Client: The target is a MarR family winged helix-turn-helix transcriptional regulator from Rhizobium, or perhaps one domain of it. MarR proteins are known as DNA-binding regulators. The binder is a 69-residue minibinder. Both chains are numbered from their first residue.
Target sequence: MAKKNKDKKKDAKRGKLSASPADIAFEVAQVARQFRTLTSRTLSDVGLYGGQEGVMTALGEEDGLTAGAIASRLGVKPPTITRTITRMEAQGLLTRKGGDDGRQTTVWLTDDGRAKLANVETSSHTVMDAAFRDLDEKQMRKLLELLQQVSDNLETALSAEG
Starting binder sequence: SYNEEARKIHFAQTFLGLALDFLEFKRKNEGDKEKLEKAKDETRFEFYSLILVFKMDPKYIDIAEKILS

Folding the sequences together gives this model.
Amino acid sequence: MAKKNKDKKKDAKRGKLSASPADIAFEVAQVARQFRTLTSRTLSDVGLYGGQEGVMTALGEEDGLTAGAIASRLGVKPPTITRTITRMEAQGLLTRKGGDDGRQTTVWLTDDGRAKLANVETSSHTVMDAAFRDLDEKQMRKLLELLQQVSDNLETALSAEG
Amino acid sequence: SYNEEARKIHFAQTFLGLALDFLEFKRKNEGDKEKLEKAKDETRFEFYSLILVFKMDPKYIDIAEKILS
């Protein structure tokens, strides 16, 4: 019983090394889901969720944006961005300034917000380090080139509208 | 900074994973319009955030909107 399960596992691993187009396509999809899951988990571990990292990134690139400018960059509607900004302000990640003098309210990262943004970058590196463990730069470049070739082949086929 | 090739692969896989998870959610919840519209708004936020964080080509916005439509 246990020996048979072990042999089954070995055969399945060996079959994946067959490198058929179907096997490769399946692995791309599985890796994609795993990347998304791990990325989401690392953001949750630093207290961020659904899109907040984008708001912080936008402000890290250009502080003092209006809510409307942030919404435009992130494809969100005004009520959504207002709720997100209000929540992040309550978390101490950003603050609003202005508006009382009849001019635009602007949004700014706090010191805690900037520290959290640095954690977001570190978390992204953690995901990448885990995913590409034991792959050197040459292997990573080759992987990228192969994926780009497949993408180019697909784009050519789509353009031919055949 | 982290190797550009790995960064592009990380983005592409995460973007695809988000798309696949959304399309599966859409299929499983086909009859619940309110649930689907909420998911579209939330997923759009995630797509745009991902594109911005990884500093990717604006063409991915067009792709994301096609997936959401």
What does the site look like?

Consultant: It is mostly helical, with some loop. At one end, the binder's helix 1 lies against nonpolar target residues such as Phe35, Met128, Phe132 and Leu144. In the middle, the target's Arg33 and Arg36 add positive charge, facing the binder's Asp21 and Glu46. At the other end, the binder's helix 2 meets target Gly51, Leu74, Gly75 and Val76. The structures and the outcomes are both computed: a prediction model scores each interface, and no experiment has tested any of them. I call the best design so far the template, and at first that is the starting binder.

Client: Phe45 is on the binder's helix 2. What does Phe45Leu do?

Consultant: It is predicted to destabilize the complex, so the template keeps Phe45. Phe45 packs against the target's Gly51, Leu74, Val76 and Thr80, and Leu45 keeps all of these but Thr80. That is a small change, and the contacts alone don't settle why the mutant falls behind.

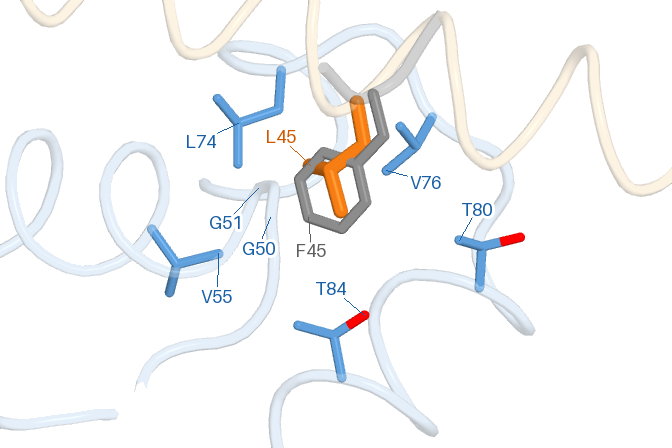
Phe45Leu in close-up, with the old side chain gray, the new one orange, and target residues including Gly51, Leu74, Val76 and Thr80 blue. Throughout, dashed lines are the polar contacts of just the one model drawn; the description keeps to bonds found in a majority of the models.

Client: And Glu46Trp, next door on helix 2?

Consultant: This mutant underperforms in silico and is not carried forward. Glu46 forms a salt bridge with the target's Arg36, whereas Trp46 can only pack against it. The likely cost is the lost negative charge opposite a positive one. New contacts elsewhere, such as binder Ile9 on target Met140, don't make up for it.

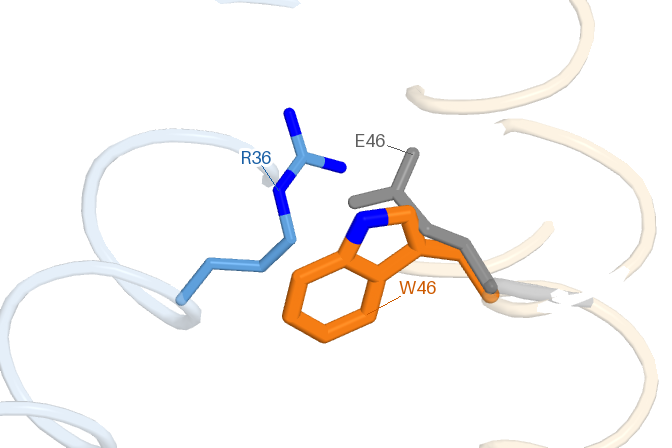
Glu46Trp beside the target's Arg36, with the old binder laid onto the new pose.

Client: What about Arg7Met on helix 1 together with Phe45Tyr?

Consultant: The pair is predicted to be deleterious, and the template stays as it is. Arg7 has no lasting contact with the target, while Phe45 sits on Gly51, Leu74, Val76 and Thr80. The model doesn't place either new side chain reliably, so the contacts can't explain the result, and the two replacements can't be told apart.

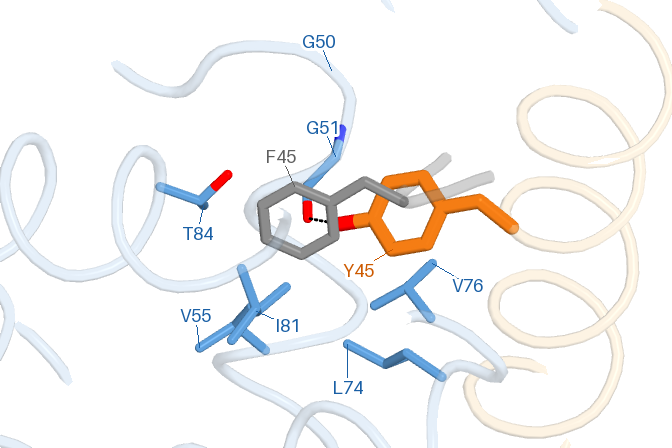
Phe45Tyr in close-up, with target residues including Gly51, Leu74 and Val76.

Client: Phe45Ile, then?

Consultant: The modelled interaction gets weaker, and Phe45 remains. Ile45 still packs against the target's Gly51 and Val76 but no longer reaches Leu74 or Thr80. Isoleucine is smaller than phenylalanine, which may matter in this template.

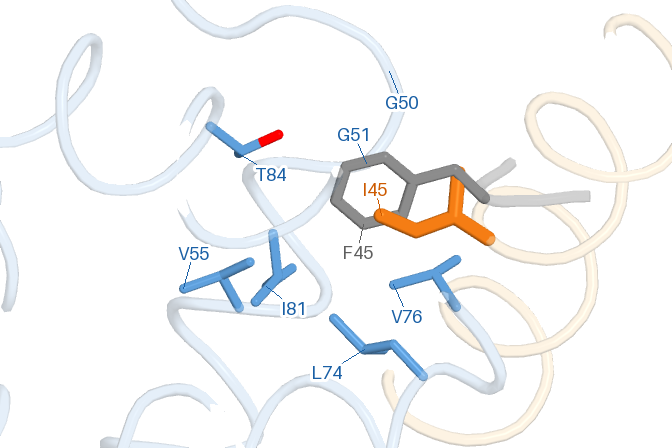
Phe45Ile in close-up, with target residues including Gly51, Leu74 and Val76.

Client: Now two on helix 1: Gln13Asp and Leu20Ile.

Consultant: Together they are predicted to destabilize the complex strongly, and neither is kept. Gln13 packs against the target's Val31 and Phe35, and Leu20 against its Ala29 and Arg33. In the mutant, neither new side chain has a dependable position. A charged aspartate probably suits the nonpolar Val31 and Phe35 poorly, but the pair doesn't show how the loss is shared.

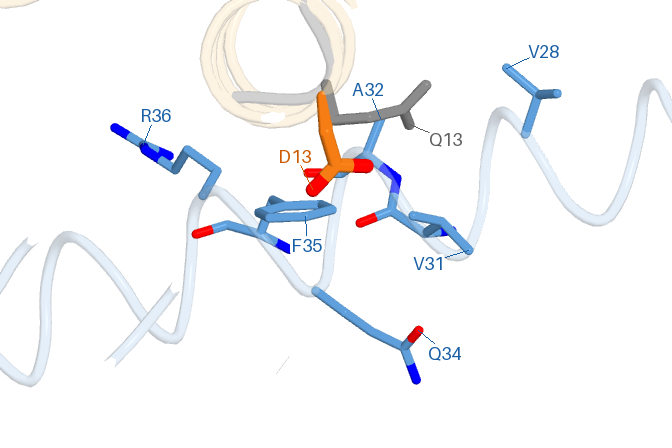
Gln13Asp laid onto the earlier design's pose, near the target's Val31 and Phe35.

Client: How does Leu20Ile fare alongside Arg44Gln on helix 2?

Consultant: This mutant is expected to hurt, so the template is unchanged. Ile20 packs against the target's Ala29 and Arg33 just as Leu20 does. Arg44 packs against target Gly75, while the side chain of Gln44 hydrogen-bonds to that residue's backbone. Binder Tyr2 also gains a contact with target Ser124. Nothing in these contacts accounts for the loss.

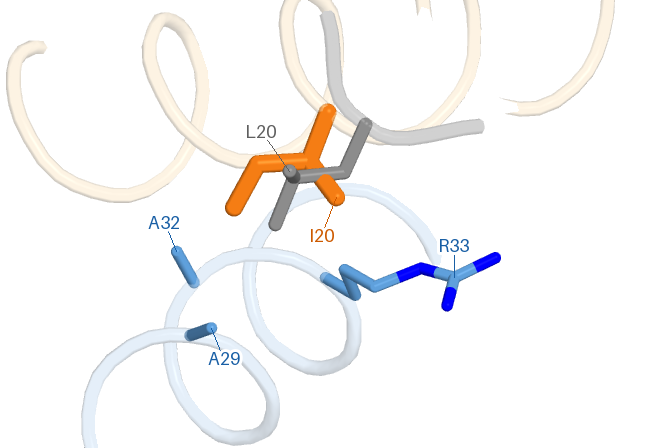
Leu20Ile in close-up, with the target's Ala29, Ala32 and Arg33.

Client: Next, Glu5Phe and His10Met, both on helix 1.

Consultant: The double mutant outperforms the template in silico and replaces it, so both are carried forward. Glu5 touches only the target's Leu144, whereas Phe5 packs against Glu137, Met140, Arg141 and Leu144. Met10 gives up His10's hydrogen bond to target Thr39 but still packs against Phe35, Val127 and Met128. Nonpolar side chains plausibly suit this largely nonpolar surface, though the credit belongs to the pair.

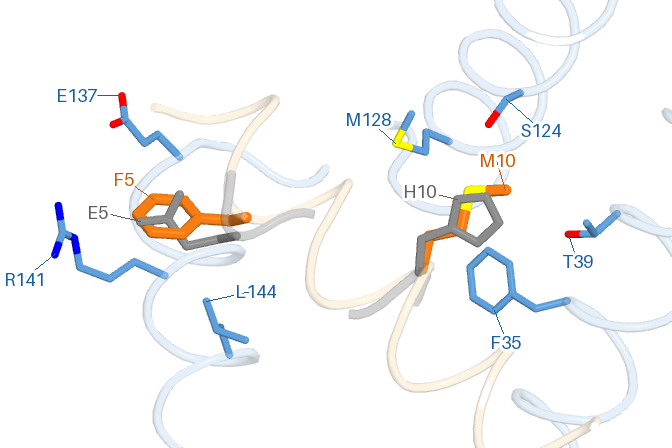
Glu5Phe and His10Met in close-up, with target residues including Phe35, Met128, Glu137 and Leu144.

Client: Asp41Glu on helix 2 keeps the charge. What happens?

Consultant: It is predicted to be deleterious, and Asp41 stays. Asp41 packs against the target's Lys77 and forms a salt bridge with it. Glu41 loses that partner and hydrogen-bonds to target Thr80 instead. Giving up the pairing of opposite charges is the probable cost.

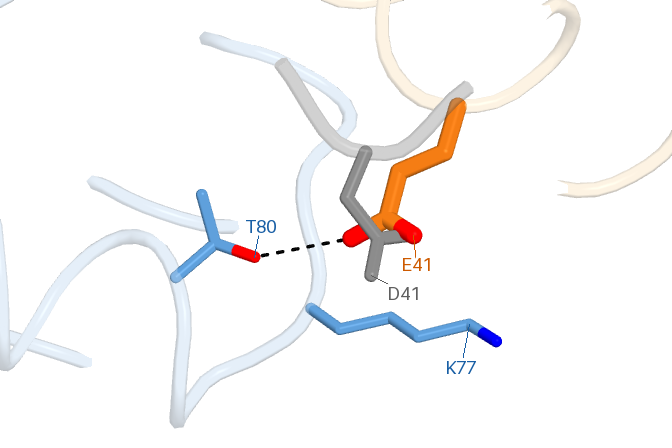
Asp41Glu in close-up, with the target's Lys77 and Thr80.

Client: And Met10Leu on helix 1 with Glu37Asp on helix 2?

Consultant: The modelled interaction gets weaker, and the template keeps Met10 and Glu37. Leu10 holds on to the target's Phe35 and Met128 but exchanges Val127 for Phe132. Glu37 makes only slight contact with target Lys77, and Asp37 makes none that lasts. Binder Leu18 also loses target Arg36. These shifts don't show which replacement matters more.

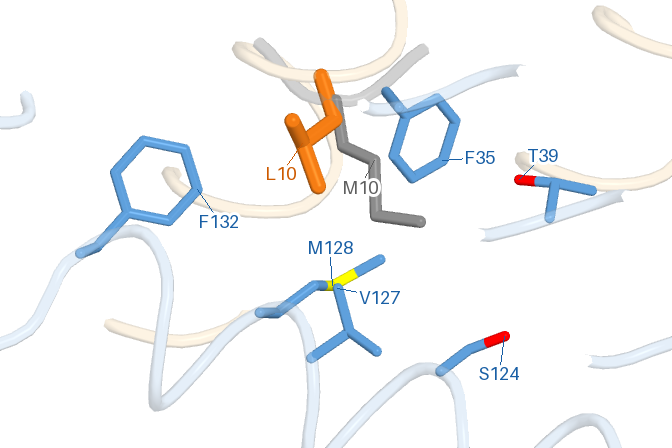
Met10Leu in close-up, with target residues including Phe35, Val127, Met128 and Phe132.

Client: Let's take Leu20Glu on helix 1 with Leu52Ser on helix 2.

Consultant: That mutant is predicted to be highly deleterious, and both leucines stay. Leu20 packs against the target's Ala29, and Leu52 against its Thr57 and Ala58. Neither new side chain settles into a reliable position. Both replacements put a polar group where a nonpolar one was, which probably hurts, though the shares can't be separated.

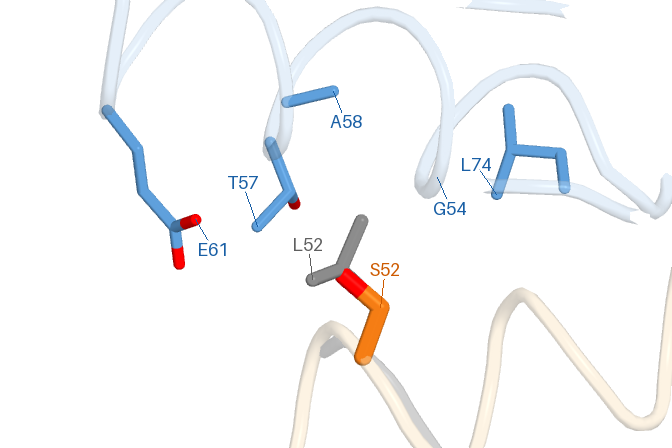
Leu52Ser laid onto the earlier design's pose, with target residues including Thr57 and Ala58.

Client: Thr14Asn, on its own?

Consultant: This single replacement is predicted to destabilize the complex strongly, and it is dropped. Thr14, on helix 1, packs against the target's Thr39, while the model can't place Asn14 with any certainty. Asparagine is larger and more polar, so it may fit poorly here.

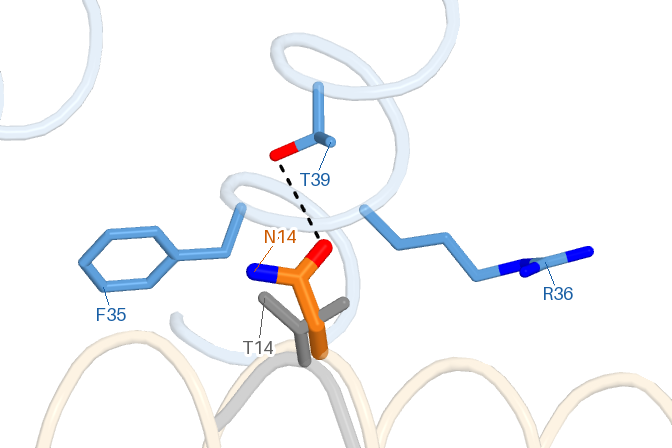
Thr14Asn in close-up, with the target's Phe35, Arg36 and Thr39.

Client: What does Tyr48Arg do on helix 2?

Consultant: It is predicted to be roughly neutral, and the template keeps Tyr48. Tyr48 packs against the target's Leu74 and Gly75. Arg48 keeps Leu74, loses Gly75, and gains a hydrogen bond from its side chain to the backbone of target Arg73. The new polar contact may offset the lost packing.

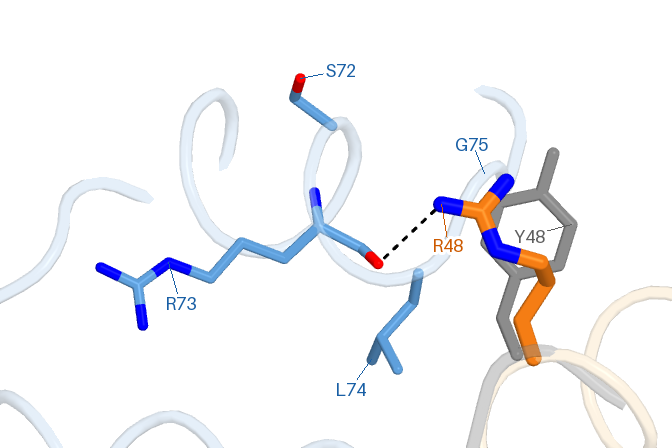
Tyr48Arg in close-up, with the target's Ser72, Arg73, Leu74 and Gly75.

Client: And Tyr48Arg combined with Phe5Leu?

Consultant: The pair is predicted to stabilize the complex, so Leu5 and Arg48 both enter the template. Leu5 still packs against the target's Met140, Arg141 and Leu144, without Phe5's contact with Glu137. Arg48 makes the same contacts as before. Binder Tyr2 now packs against target Asp136, and its side chain hydrogen-bonds to the backbone of Leu135. Arg48 alone was about neutral, so Leu5 may help, by itself or through the combination, but it has not been tried alone.

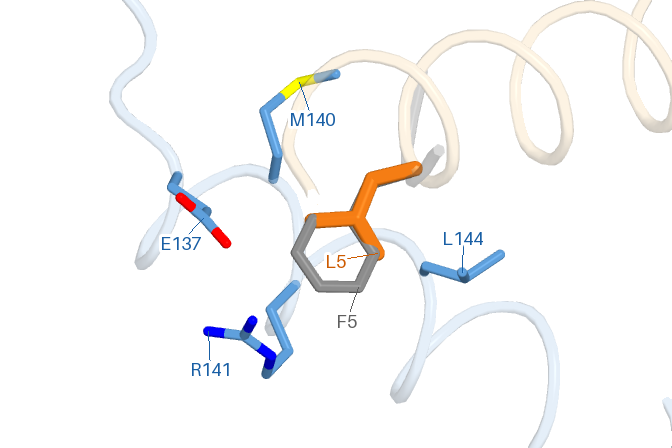
Phe5Leu in close-up, with the target's Glu137, Met140, Arg141 and Leu144.

Client: Thr14Glu with Arg48Tyr?

Consultant: It underperforms in silico, leaving Thr14 and Arg48 in place. Glu14 leaves the target's Thr39 and packs against Phe35, an awkward neighbor for a negative charge. Tyr48 regains target Gly75 but loses the hydrogen bond to the backbone of Arg73. Binder Tyr2 also loses target Asp136 and Glu137. The two effects remain entangled.

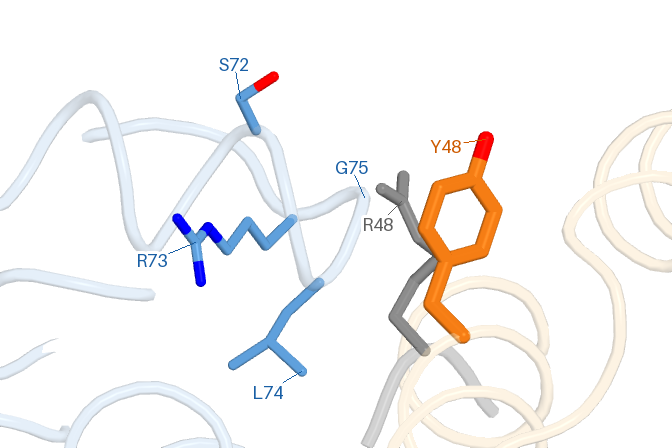
Arg48Tyr in close-up, with the target's Ser72, Arg73, Leu74 and Gly75.

Client: What if position 5 becomes threonine, Leu5Thr?

Consultant: The complex is predicted to be less stable, and Leu5 stays. Of Leu5's three partners on the target, Thr5 keeps Met140 and loses Arg141 and Leu144. Nearby, the side chain of binder Tyr2 loses its hydrogen bonds to the backbones of target Phe132 and Leu135. Threonine is smaller and more polar, which probably suits this patch less.

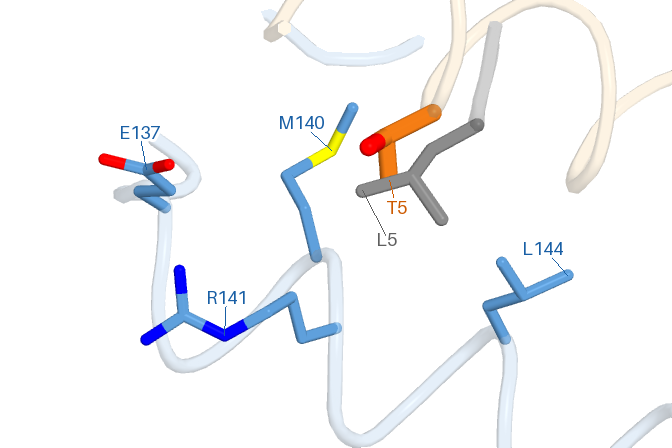
Leu5Thr in close-up, with the target's Glu137, Met140, Arg141 and Leu144.

Client: Ile9Val is a small change on helix 1. Does it register?

Consultant: Yes, it is expected to hurt, and Ile9 is retained. Ile9 packs against the target's Phe132, Met140, Leu143 and Leu144, but Val9 keeps only Phe132. The shorter side chain probably fills this nonpolar pocket less well.

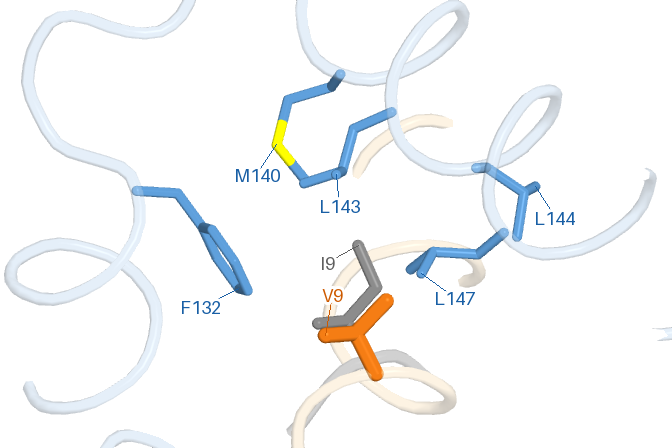
Ile9Val in close-up, with target residues including Phe132, Met140, Leu143 and Leu144.

Client: How does Phe45Leu behave in the present template, with Leu5, Met10 and Arg48?

Consultant: Here it is predicted to be beneficial, and Leu45 is carried forward. Phe45 packs against the target's Gly51, Val55, Leu74, Val76, Thr80 and Thr84, while Leu45 keeps just Gly51 and Val76. Binder Arg44 gains target Val76, and the side chain of Arg48 now hydrogen-bonds to the backbone of Leu74 instead of Arg73. Fewer contacts at position 45 don't explain a gain. The same replacement lost ground in the starting binder, so its effect seems to depend on the surrounding residues.

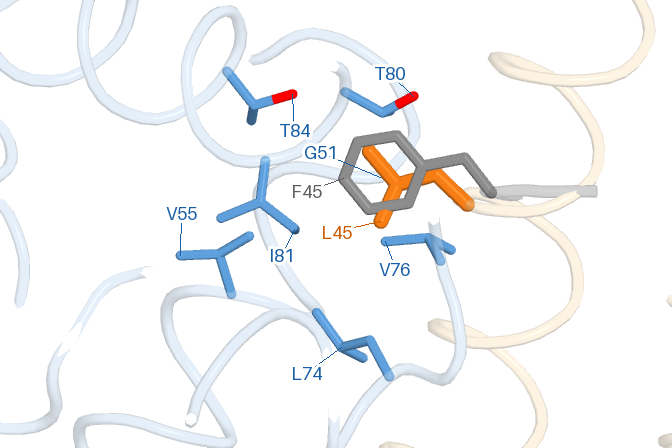
Phe45Leu with Leu5, Met10 and Arg48 present, shown with target residues including Gly51, Leu74, Val76 and Thr80.

Client: Met10Ile together with Glu46Tyr?

Consultant: The modelled interaction gets much weaker, and neither is kept. Ile10 loses the target's Ser124 and Val127 and picks up Phe132. Tyr46 packs against target Gly50 and Gly51 but has no salt bridge with Arg36. Losing that charge pairing is a plausible part of the cost, though Ile10 may contribute too.

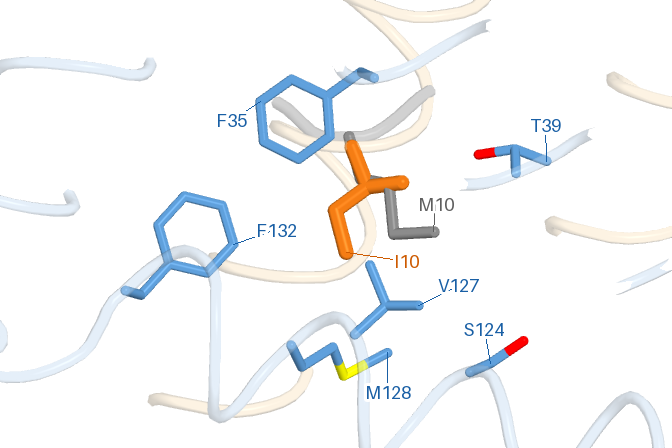
Met10Ile in close-up, with target residues including Phe35, Ser124, Val127 and Phe132.

Client: And Asn3Val with Gly17Glu, both on helix 1?

Consultant: They are predicted to be strongly deleterious together, so the template stands. Asn3 has no steady contact with the target, and Gly17 only grazes its Ala32, Arg33 and Arg36. Neither new side chain is placed reliably. Glycine has no side chain, so a bulky glutamate may simply not fit so close to the target, but the pair doesn't isolate it.

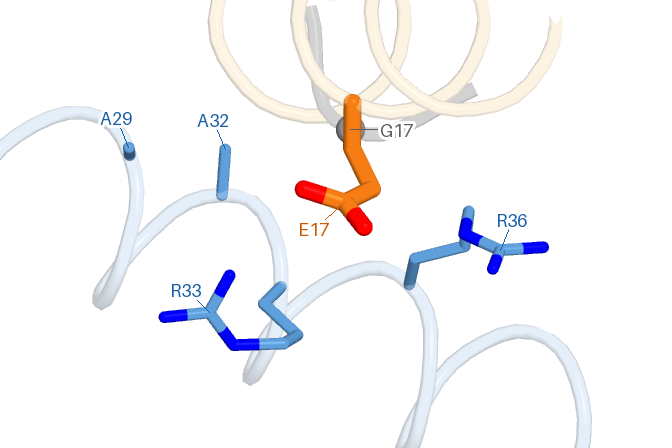
Gly17Glu in close-up, with the target's Ala29, Ala32, Arg33 and Arg36.

Client: Which design is best overall, and what does it teach?

Consultant: The best is the template as it now stands, which differs from the starting binder by Glu5Leu, His10Met, Phe45Leu and Tyr48Arg. It is predicted to be far better than the start.
Final binder sequence: SYNELARKIMFAQTFLGLALDFLEFKRKNEGDKEKLEKAKDETRLEFRSLILVFKMDPKYIDIAEKILS

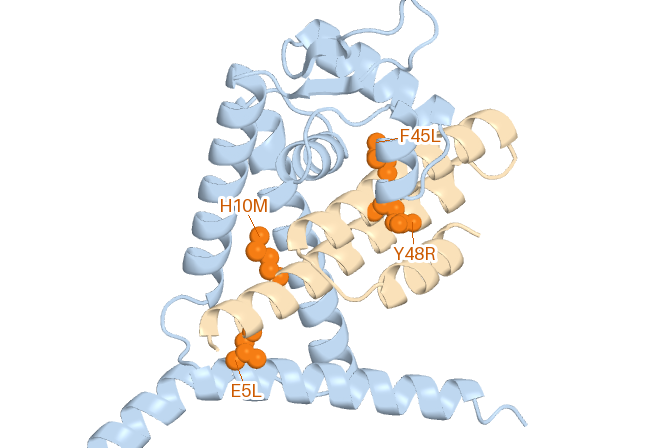
The whole final complex, target pale blue and binder pale orange, with the side chains that differ from the start as orange spheres.

Client: So what does this target want from a binder?

Consultant: On helix 1, the predictions favor nonpolar side chains against the target's Phe132, Met140, Leu143 and Leu144. Leucine at position 5 beats threonine, and isoleucine at 9 beats valine. Methionine at 10 looks best against Phe35, Val127 and Met128, although leucine and isoleucine were tried there only alongside other changes. Position 14 favors a small threonine near the target's Thr39: asparagine alone does badly, and glutamate fails in a pair. Keeping Gln13, Gly17 and Leu20 is the safer choice, on evidence from paired changes only.

On helix 2, acidic residues matter. Asp41 pairs with the target's Lys77, and even glutamate is worse there. Glu46 pairs with Arg36, and tryptophan in its place is worse. Position 45 favors leucine in the final setting but phenylalanine in the starting one, so it should be retested whenever its neighbors change. Arginine at 48 is about neutral alone and part of a favorable pair. Leu52 probably should stay nonpolar.

What to avoid, according to the predictions, is trimming the nonpolar contacts at 5 and 9, breaking the charge pairs at 41 and 46, or crowding position 14. A count of contacts is not a safe guide either, as position 45 shows. Whether any of these designs really binds is still unknown.